# Side-Chain Replacements in a Nanobody Facing a Putative Viral Tail Protein

The target is a putative tail protein from a viral metagenome, and the sequence shown may be one domain of it.

Target sequence: MKPGIYDFTIYQGAPFSKSIALKDADGNAVDLTGYNVRLQARESYGDSIKIIDWSSEGESPVLSIPTPGNGIINVSATPVITAGLDFEICLYDVEVYTEADADVLRILQGVVNLSKEVTI

Starting nanobody, numbered sequentially along the chain: DVQLVESGGGLVQPGGSLRLSCAASGDISGRNLMGWYRQAPGKQRELVATIDSDGSTYYADSVKGRFTISRDNAKNTVYLQMNSLRPEDTAVYYCNAIVFLGKRVALEYWGQGTLVTVSS

Predicted starting complex, target first:
Amino acid sequence: MKPGIYDFTIYQGAPFSKSIALKDADGNAVDLTGYNVRLQARESYGDSIKIIDWSSEGESPVLSIPTPGNGIINVSATPVITAGLDFEICLYDVEVYTEADADVLRILQGVVNLSKEVTI
Amino acid sequence: DVQLVESGGGLVQPGGSLRLSCAASGDISGRNLMGWYRQAPGKQRELVATIDSDGSTYYADSVKGRFTISRDNAKNTVYLQMNSLRPEDTAVYYCNAIVFLGKRVALEYWGQGTLVTVSS
């Protein structure tokens, strides 16, 4: 499966949200039961420093799969989270995965820009 | 990014008609699926009708023969003509857009909703 290519902008200090729909070859929703999702962003490929490291795991996660049977992934970053970001341009991807990375699928990739705020 | 603005909701008597509009703005030039969902008080959101950018349509059984979905691709606007309205059609109607990023990944967008009330 080729990942979708999508470039986007986060506005620092503003809420950021996206809903990603994953489809199978027949156009039907993919059942994400048993999957988690992660979004990582780095300034260059292979960089050990993750500028963004969001997932569906942990407390108050930025990503979620509210109804796994419908193949929808929600991204919901609060203004506090986006205000804490500090970068200009990063490379990112989004992956769905199972426990211990037994199954990993890259679904989106591209560039993320941060529009920094002047008024704090 | 895509914004959806609904209009045309209101109060109507049983047997009456309303026409809903949903104007999409932003990056919606590729293949997309637009449509309407509704949510009555105390019920789950349900699909009403969809229209693909190629003009293919789908209707829920509860509205077939009474509702007609159409689109104007030049204006990126989708319409729902609702005829023979019944009290059970009372709900908040939400515009939905699915913008494809390839065969298997899409972005999903929702409008804020427009209230339709059919007085008993």

Every structure and binding outcome below is a computer prediction drawn from modelled interfaces; nothing here has been measured.

## 1. Arg104 to Lys

The first mutant carries Arg104 to Lys. It is predicted to bind far more weakly than the baseline, here the starting nanobody, which is therefore kept.

Arg104 sits in CDR3, the long third loop of the nanobody. In the baseline its side chain lies against Met1, Lys23, Asp24 and Ala25 of the target, while its backbone hydrogen-bonds to the backbone of target Lys23. The mutant yields no reliable modelled placement on the target, so there are no new contacts to compare. The replacement is conservative in charge, since both side chains are positive. Loss of charge therefore cannot be the explanation, and the contacts alone do not show why lysine fares so badly.

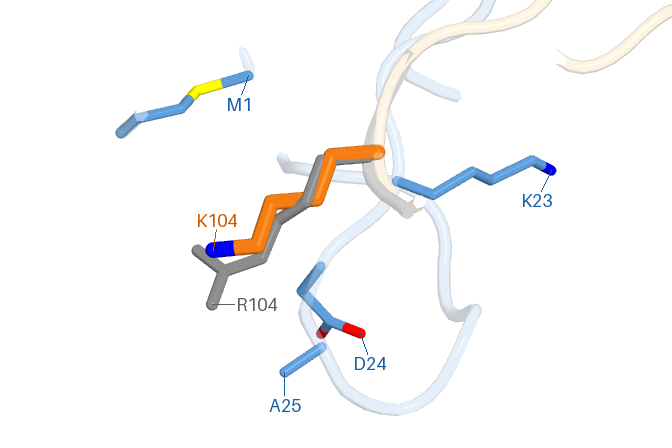
Arg104 to Lys in the binder, with the old side chain in gray, the new one in orange and target residues Met1, Lys23, Asp24 and Ala25 in blue. In every panel, a dashed line is a polar contact in that particular model; the text counts only contacts that most of the models share.

## 2. Leu107 to Pro

From what the model says, Leu107 to Pro likely diminishes binding, and by a large margin. The baseline is unchanged.

Leu107 is also in CDR3. Its greasy side chain rests on Tyr6 and Ile20 of the target, a hydrophobic contact between well-matched partners. With proline in its place, the model cannot settle on a trustworthy arrangement of the two proteins. Proline's ring restricts the backbone, so a plausible inference is that the loop can no longer easily adopt the shape that presents its neighbors to the target.

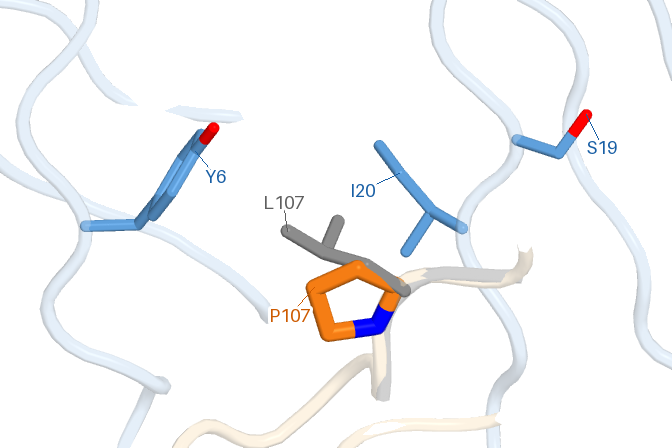
Leu107 to Pro, laid onto the earlier design's pose, near target residues Tyr6, Ser19 and Ile20.

## 3. Leu107 to Trp

The predicted outcome for Leu107 to Trp, with the baseline as the point of comparison, is a heavy loss. The starting nanobody still stands.

The position is the same one, facing target Tyr6 and Ile20, but the replacement now goes the other way in size. Tryptophan is hydrophobic and aromatic, which might seem welcome beside a tyrosine, yet the prediction gives no dependable bound structure. Since hydrophobic character is retained, bulk is the likelier problem: the space that holds leucine may be too small for tryptophan's double ring.

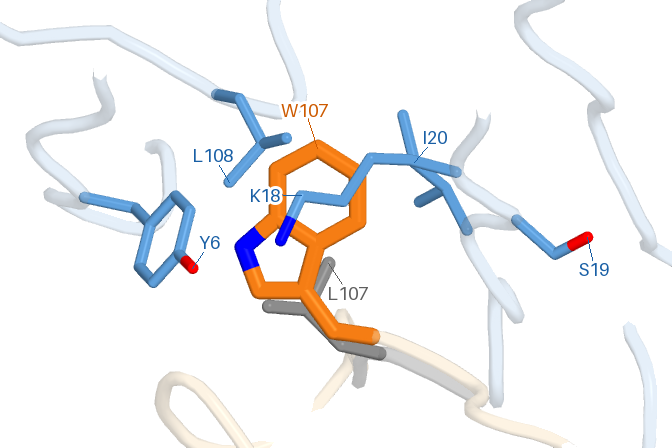
Leu107 to Trp in the binder, with target residues Tyr6, Lys18, Ser19, Ile20 and Leu108.

## 4. Ala106 to Arg

The mutant with Ala106 to Arg is expected to bind much more weakly than the baseline, which is not replaced.

Ala106 lies in the same stretch of CDR3. Its recorded role belongs to the backbone, which hydrogen-bonds to the backbone of target Ala21; the small methyl side chain makes no listed contact of its own. Any residue other than proline could in principle offer a similar backbone, but the arginine mutant has no pose that can be trusted. The likely reason is size: a long, charged side chain may not fit where the loop and the target strand run close together.

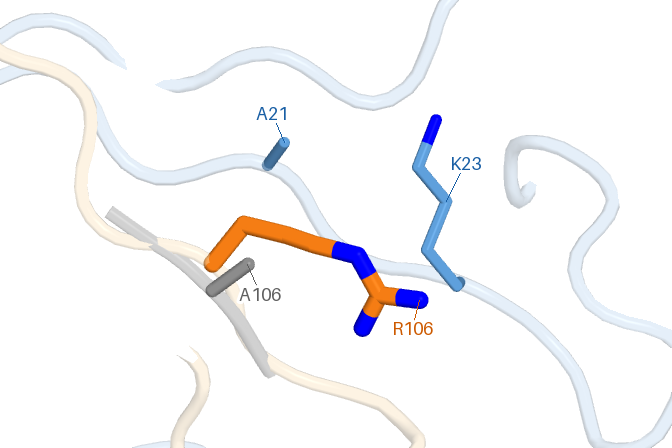
Ala106 to Arg in the binder, with target residues Ala21 and Lys23.

## 5. Glu108 to Leu

From what the model says, Glu108 to Leu likely diminishes binding severely, and the baseline carries on as before.

Glu108, near the end of CDR3, contributes a backbone hydrogen bond to the backbone of target Ser19. Its side chain has no listed contact. Leucine is of broadly similar size but exchanges a charged, water-loving group for a greasy one, and the predicted complex loses its definition. It may be that a hydrophobic side chain is poorly suited to a place beside the polar Ser19, though the missing pose leaves this open.

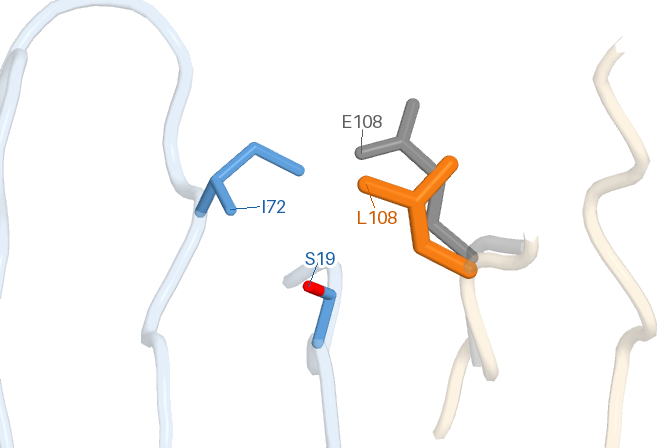
Glu108 to Leu, laid onto the earlier design's pose, near target residues Ser19 and Ile72.

## 6. Leu107 to Thr

The predicted outcome for Leu107 to Thr, set against the baseline, is a large loss. The starting nanobody remains in place.

This third replacement at Leu107 is shorter than leucine and carries a hydroxyl group. Leucine's contact with target Tyr6 and Ile20 is hydrophobic, and threonine offers less greasy surface to sustain it. Once again the modelled interface cannot be relied on. The inference is that threonine is too small and too polar to replace leucine's contribution here.

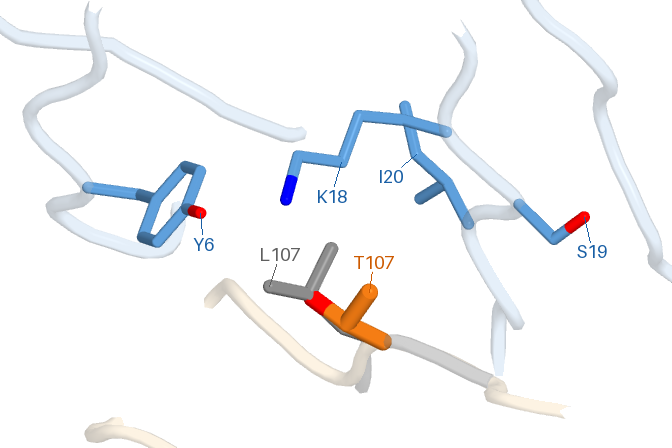
Leu107 to Thr, laid onto the earlier design's pose, near target residues Tyr6, Lys18, Ser19 and Ile20.

## 7. Leu101 to Asn

The mutant with Leu101 to Asn is predicted to bind far less strongly than the baseline, so the replacement is dropped.

Leu101 stands earlier in CDR3 and, in the baseline, lies against target Tyr6, the same tyrosine that Leu107 meets. Asparagine is a little smaller and distinctly polar. The model finds no convincing position for this mutant. A polar amide gives up the hydrophobic contact with the tyrosine ring, which is the simplest reading of the loss.

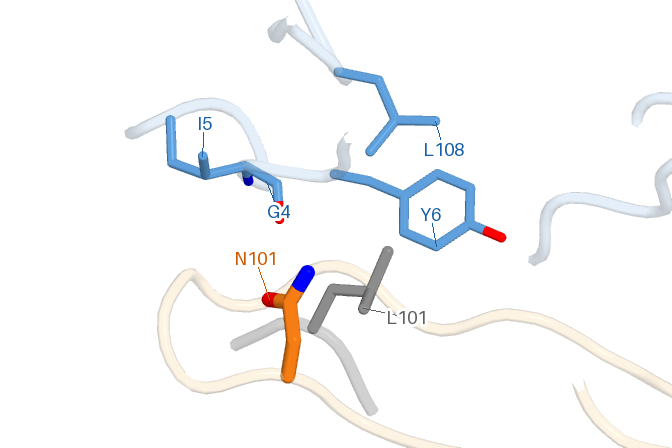
Leu101 to Asn, laid onto the earlier design's pose, near target residues Gly4, Ile5, Tyr6 and Leu108.

## 8. Tyr109 to Lys

From what the model says, Tyr109 to Lys likely diminishes binding, again by a wide margin. The baseline stays.

Tyr109 is at the far end of CDR3, where it makes only light contact with Tyr6 and Lys18 of the target. The replacement removes an aromatic ring and introduces a positive charge near a target lysine, and no well-defined complex is predicted. Repulsion between like charges may contribute, alongside the loss of the ring.

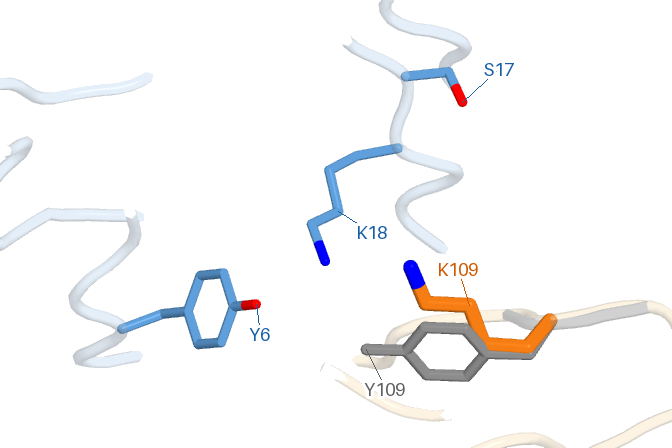
Tyr109 to Lys, laid onto the earlier design's pose, near target residues Tyr6, Ser17 and Lys18.

## 9. Lys103 to Asp

The predicted outcome for Lys103 to Asp, compared with the baseline, is a gain. The mutant becomes the new baseline, and Asp103 is carried forward.

Lys103 is in the middle of CDR3, with only a grazing contact to target Lys23. Aspartate keeps that same faint contact, so the contact list changes hardly at all while the charge reverses. A reasonable inference is that removing a positive charge from the neighborhood of a target lysine relieves some repulsion.

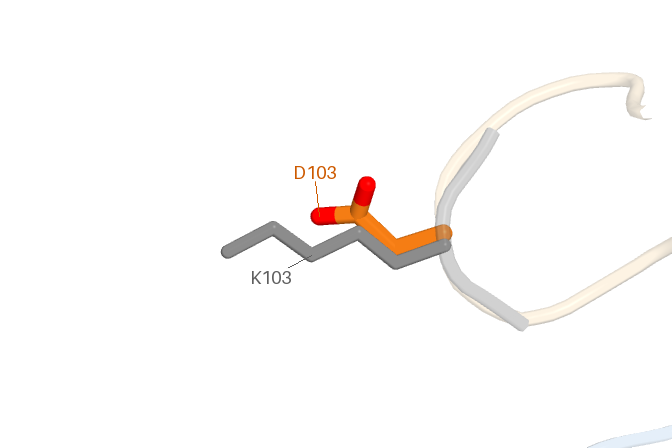
Lys103 to Asp in the binder, with no target residue close enough to be drawn.

## 10. Tyr109 to Pro

The mutant with Tyr109 to Pro is expected to bind far more weakly than the baseline, which keeps Tyr109 and Asp103.

The tyrosine's contacts with target Tyr6 and Lys18 are slight, yet the proline mutant, like the lysine one before it, has no credible modelled pose. Proline brings no charge, so charge repulsion cannot account for both results. What the two replacements share is the loss of the aromatic ring, which may matter more than its light contacts suggest.

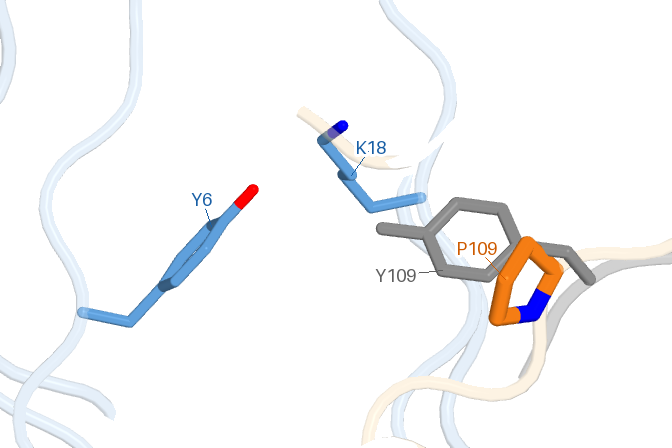
Tyr109 to Pro in the binder, with target residues Tyr6 and Lys18.

## 11. Gly102 to Thr

From what the model says, Gly102 to Thr likely enhances binding. The mutant is taken as the new baseline, now with Thr102 and Asp103.

Gly102 is in CDR3 beside Asp103 and has no lasting contact with the target, as expected for a residue without a side chain. Threonine reaches Lys2, Pro3 and Gly4 of the target, though only lightly. Elsewhere, binder Val105 gains a hydrophobic contact with target Leu22. The added side chain may also make the loop less flexible than glycine does, a modest but plausible reason for the gain.

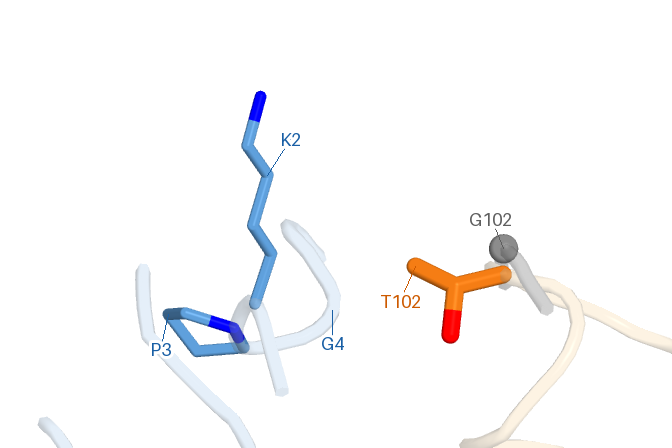
Gly102 to Thr in the binder, with target residues Lys2, Pro3 and Gly4.

## 12. Glu108 to Asn

The predicted outcome for Glu108 to Asn, measured against the baseline, is a wash. The baseline is retained, with Glu108 in place.

Asparagine preserves the backbone hydrogen bond to target Ser19 and adds a further hydrogen bond and closer packing with that same serine. Binder Asp1, at the start of the framework, also gains a hydrogen bond to target Tyr6. Against this, binder Leu101 loses its contact with Tyr6. The gains and the loss may roughly cancel. Unlike leucine at this position, asparagine is polar, which suits a serine neighbor.

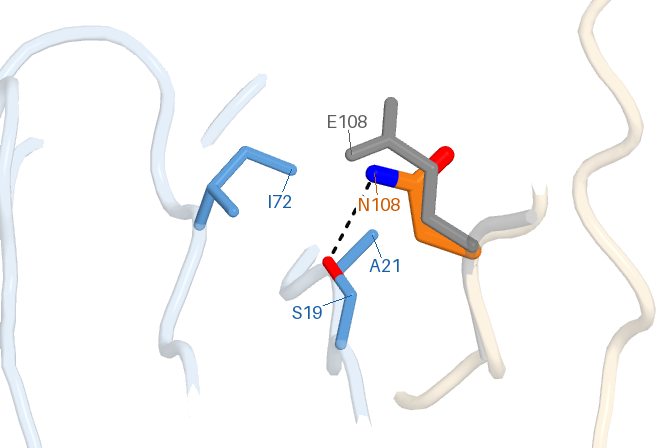
Glu108 to Asn in the binder, with target residues Ser19, Ala21 and Ile72.

## 13. Ile98 to Leu

The mutant with Ile98 to Leu is predicted to bind more strongly than the baseline. It becomes the new baseline, joining Leu98 to Thr102 and Asp103.

Ile98 lies at the beginning of CDR3 and just touches target Ala21. Leucine has the same atoms in a different branching pattern, and it brushes Lys23 as well as Ala21. Hydrophobic character is unchanged, and the contacts are too slight to explain the improvement with any confidence.

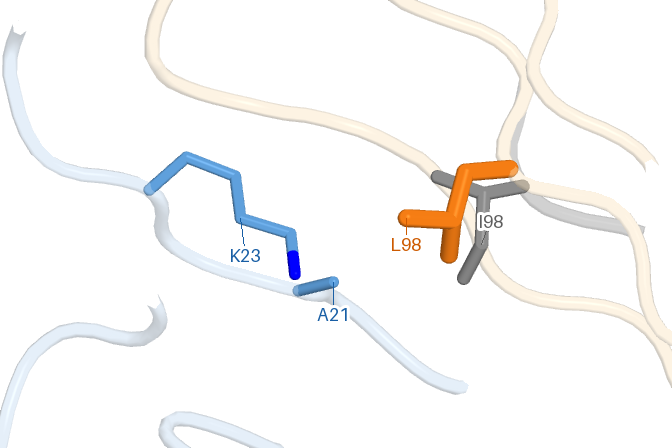
Ile98 to Leu in the binder, with target residues Ala21 and Lys23.

## 14. Glu108 to Asn, with Leu98 present

From what the model says, Glu108 to Asn likely has no effect on binding when tried on the updated baseline. Glu108 stays.

The picture at target Ser19 is as before: the backbone hydrogen bond persists, and asparagine adds another hydrogen bond and packing. Binder Asp1 again gains a hydrogen bond to target Tyr6. This time no loss at Leu101 is seen, yet the predicted result is still level. The earlier idea of gains cancelled by that loss therefore looks doubtful, and the extra contacts seem to be worth little here.

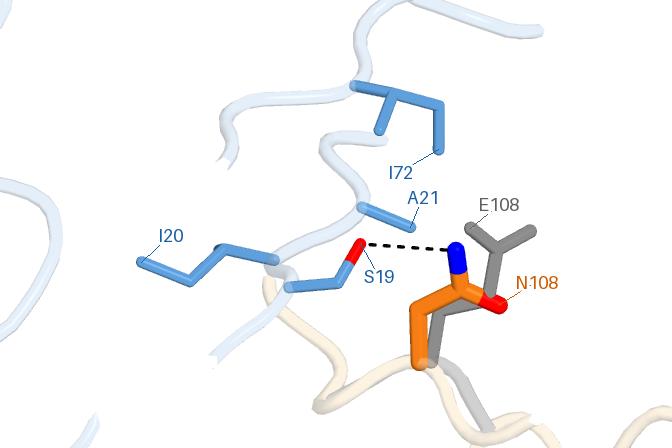
Glu108 to Asn in the Leu98 background, with target residues Ser19, Ile20, Ala21 and Ile72.

## 15. Tyr58 to Asn

The predicted outcome for Tyr58 to Asn, relative to the baseline, is a wash, and the baseline does not change.

Tyr58 belongs to CDR2, the second binding loop, rather than CDR3. It has no steady contact with the target, and neither does asparagine. Exchanging a large aromatic side chain for a small polar one would matter at a buried contact, but here there is none to disturb, which fits the level result.

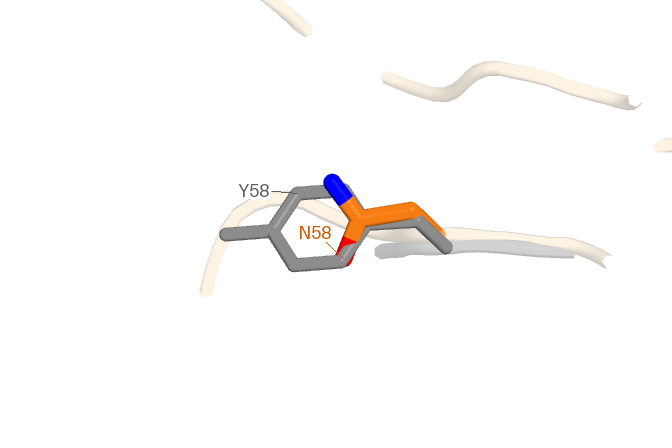
Tyr58 to Asn in the binder, with no target residue close enough to be drawn.

## 16. Asp103 to Pro

The mutant with Asp103 to Pro is expected to bind about as strongly as the baseline, which keeps Asp103.

Both aspartate and proline make only marginal contact with target Lys23, while neighboring binder residue Arg104 gains packing against that lysine. Proline has no charge, so a negative charge at position 103 does not seem essential. This fits the inference that the earlier gain came from removing lysine's positive charge rather than from adding a negative one.

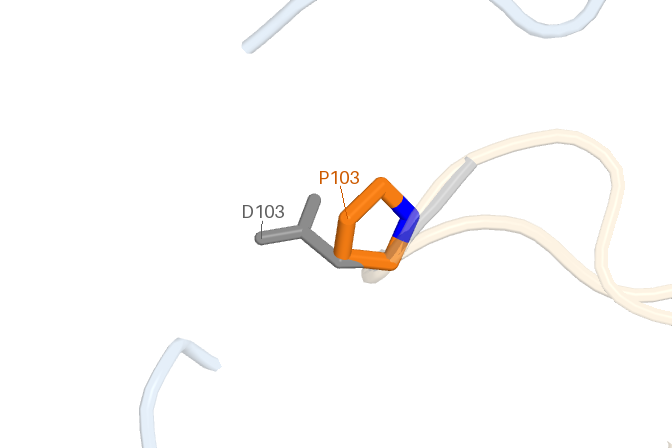
Asp103 to Pro in the binder, with no target residue close enough to be drawn.

## 17. Leu101 to Ile

From what the model says, Leu101 to Ile likely has no effect on binding. The baseline keeps its leucine.

In the current baseline, Leu101 rests on Gly4 and Tyr6 of the target. Isoleucine holds both contacts and adds one with target Leu108. In contrast to asparagine, it remains fully hydrophobic, which probably explains why it is tolerated. The additional contact brings no predicted advantage.

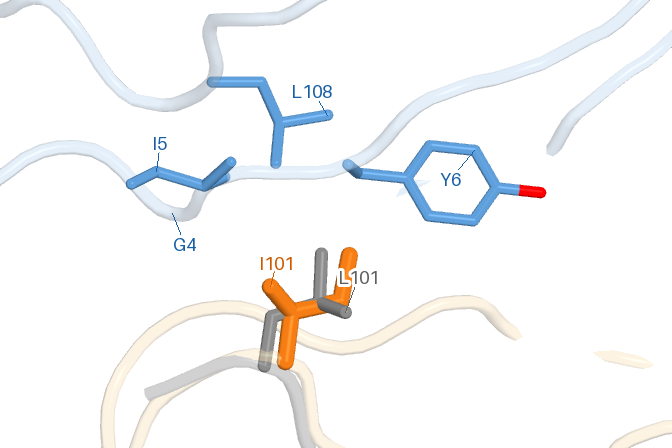
Leu101 to Ile in the binder, with target residues Gly4, Ile5, Tyr6 and Leu108.

## 18. Arg104 to Met

The predicted outcome for Arg104 to Met, judged against the baseline, is a wash, so Arg104 is kept.

Arg104 now packs against target Met1, Asp24 and Ala25, with its backbone still hydrogen-bonded to that of Lys23. Methionine retains the backbone bond and packs on Met1, Lys23 and Asp24. It has no charge, so a positive charge appears dispensable in this background. The heavy loss with lysine arose in the original background, so the two results are not strictly comparable, and the difference between them remains unexplained.

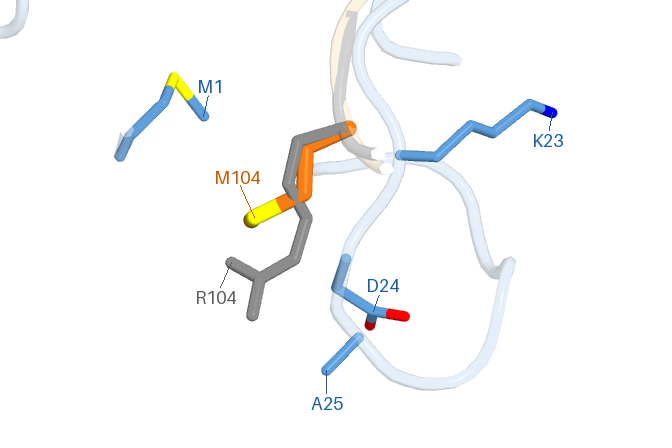
Arg104 to Met in the binder, with target residues Met1, Lys23, Asp24 and Ala25.

## The Best Predicted Design

The overall best is the starting nanobody with Ile98 to Leu, Gly102 to Thr and Lys103 to Asp. Together these give a large predicted improvement over the start, with a confidently modelled interface.

Final nanobody: DVQLVESGGGLVQPGGSLRLSCAASGDISGRNLMGWYRQAPGKQRELVATIDSDGSTYYADSVKGRFTISRDNAKNTVYLQMNSLRPEDTAVYYCNALVFLTDRVALEYWGQGTLVTVSS

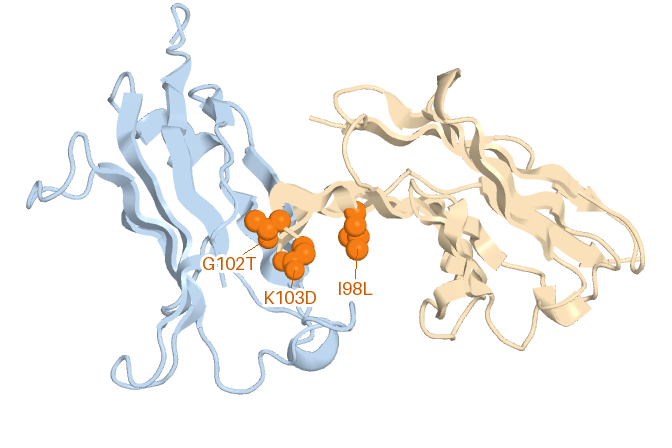
The whole final complex, with the target in pale blue, the binder in pale orange and the side chains that differ from the start as orange spheres.

## What This Target Wants from a Binder

The predictions favor a binder that lays CDR3 along the target's strand residues Ser19 to Lys23 and its first few residues. The backbones of binder residues Arg104, Ala106 and Glu108 hydrogen-bond to those of target Lys23, Ala21 and Ser19, so the loop's shape matters as well as its side chains.

Target Tyr6 calls for hydrophobic partners. At position 101, leucine and isoleucine are predicted to serve equally well, while asparagine is not. Position 107 favors leucine itself: proline, tryptophan and threonine all fare far worse. Tyrosine is also best kept at 109, where neither lysine nor proline is a predicted substitute.

Position 106 favors the small alanine over arginine. Position 108 accepts glutamate or asparagine but not leucine, which points to a polar side chain beside target Ser19. At 104, arginine and methionine perform alike in the improved background, whereas lysine does poorly in the original one; a long side chain alone is evidently no guarantee.

Around target Lys23, the predictions favor avoiding a lysine at binder position 103; aspartate and proline are both acceptable. Threonine at 102 and leucine at 98 each bring a predicted gain, though their light contacts only partly explain it. The salt bridge between binder Asp1 and target Lys18 persists in the final model and is sensibly kept, although no replacement tests it. Tyr58 makes no steady contact, and changing it to asparagine neither helps nor harms, so effort is better spent on CDR3.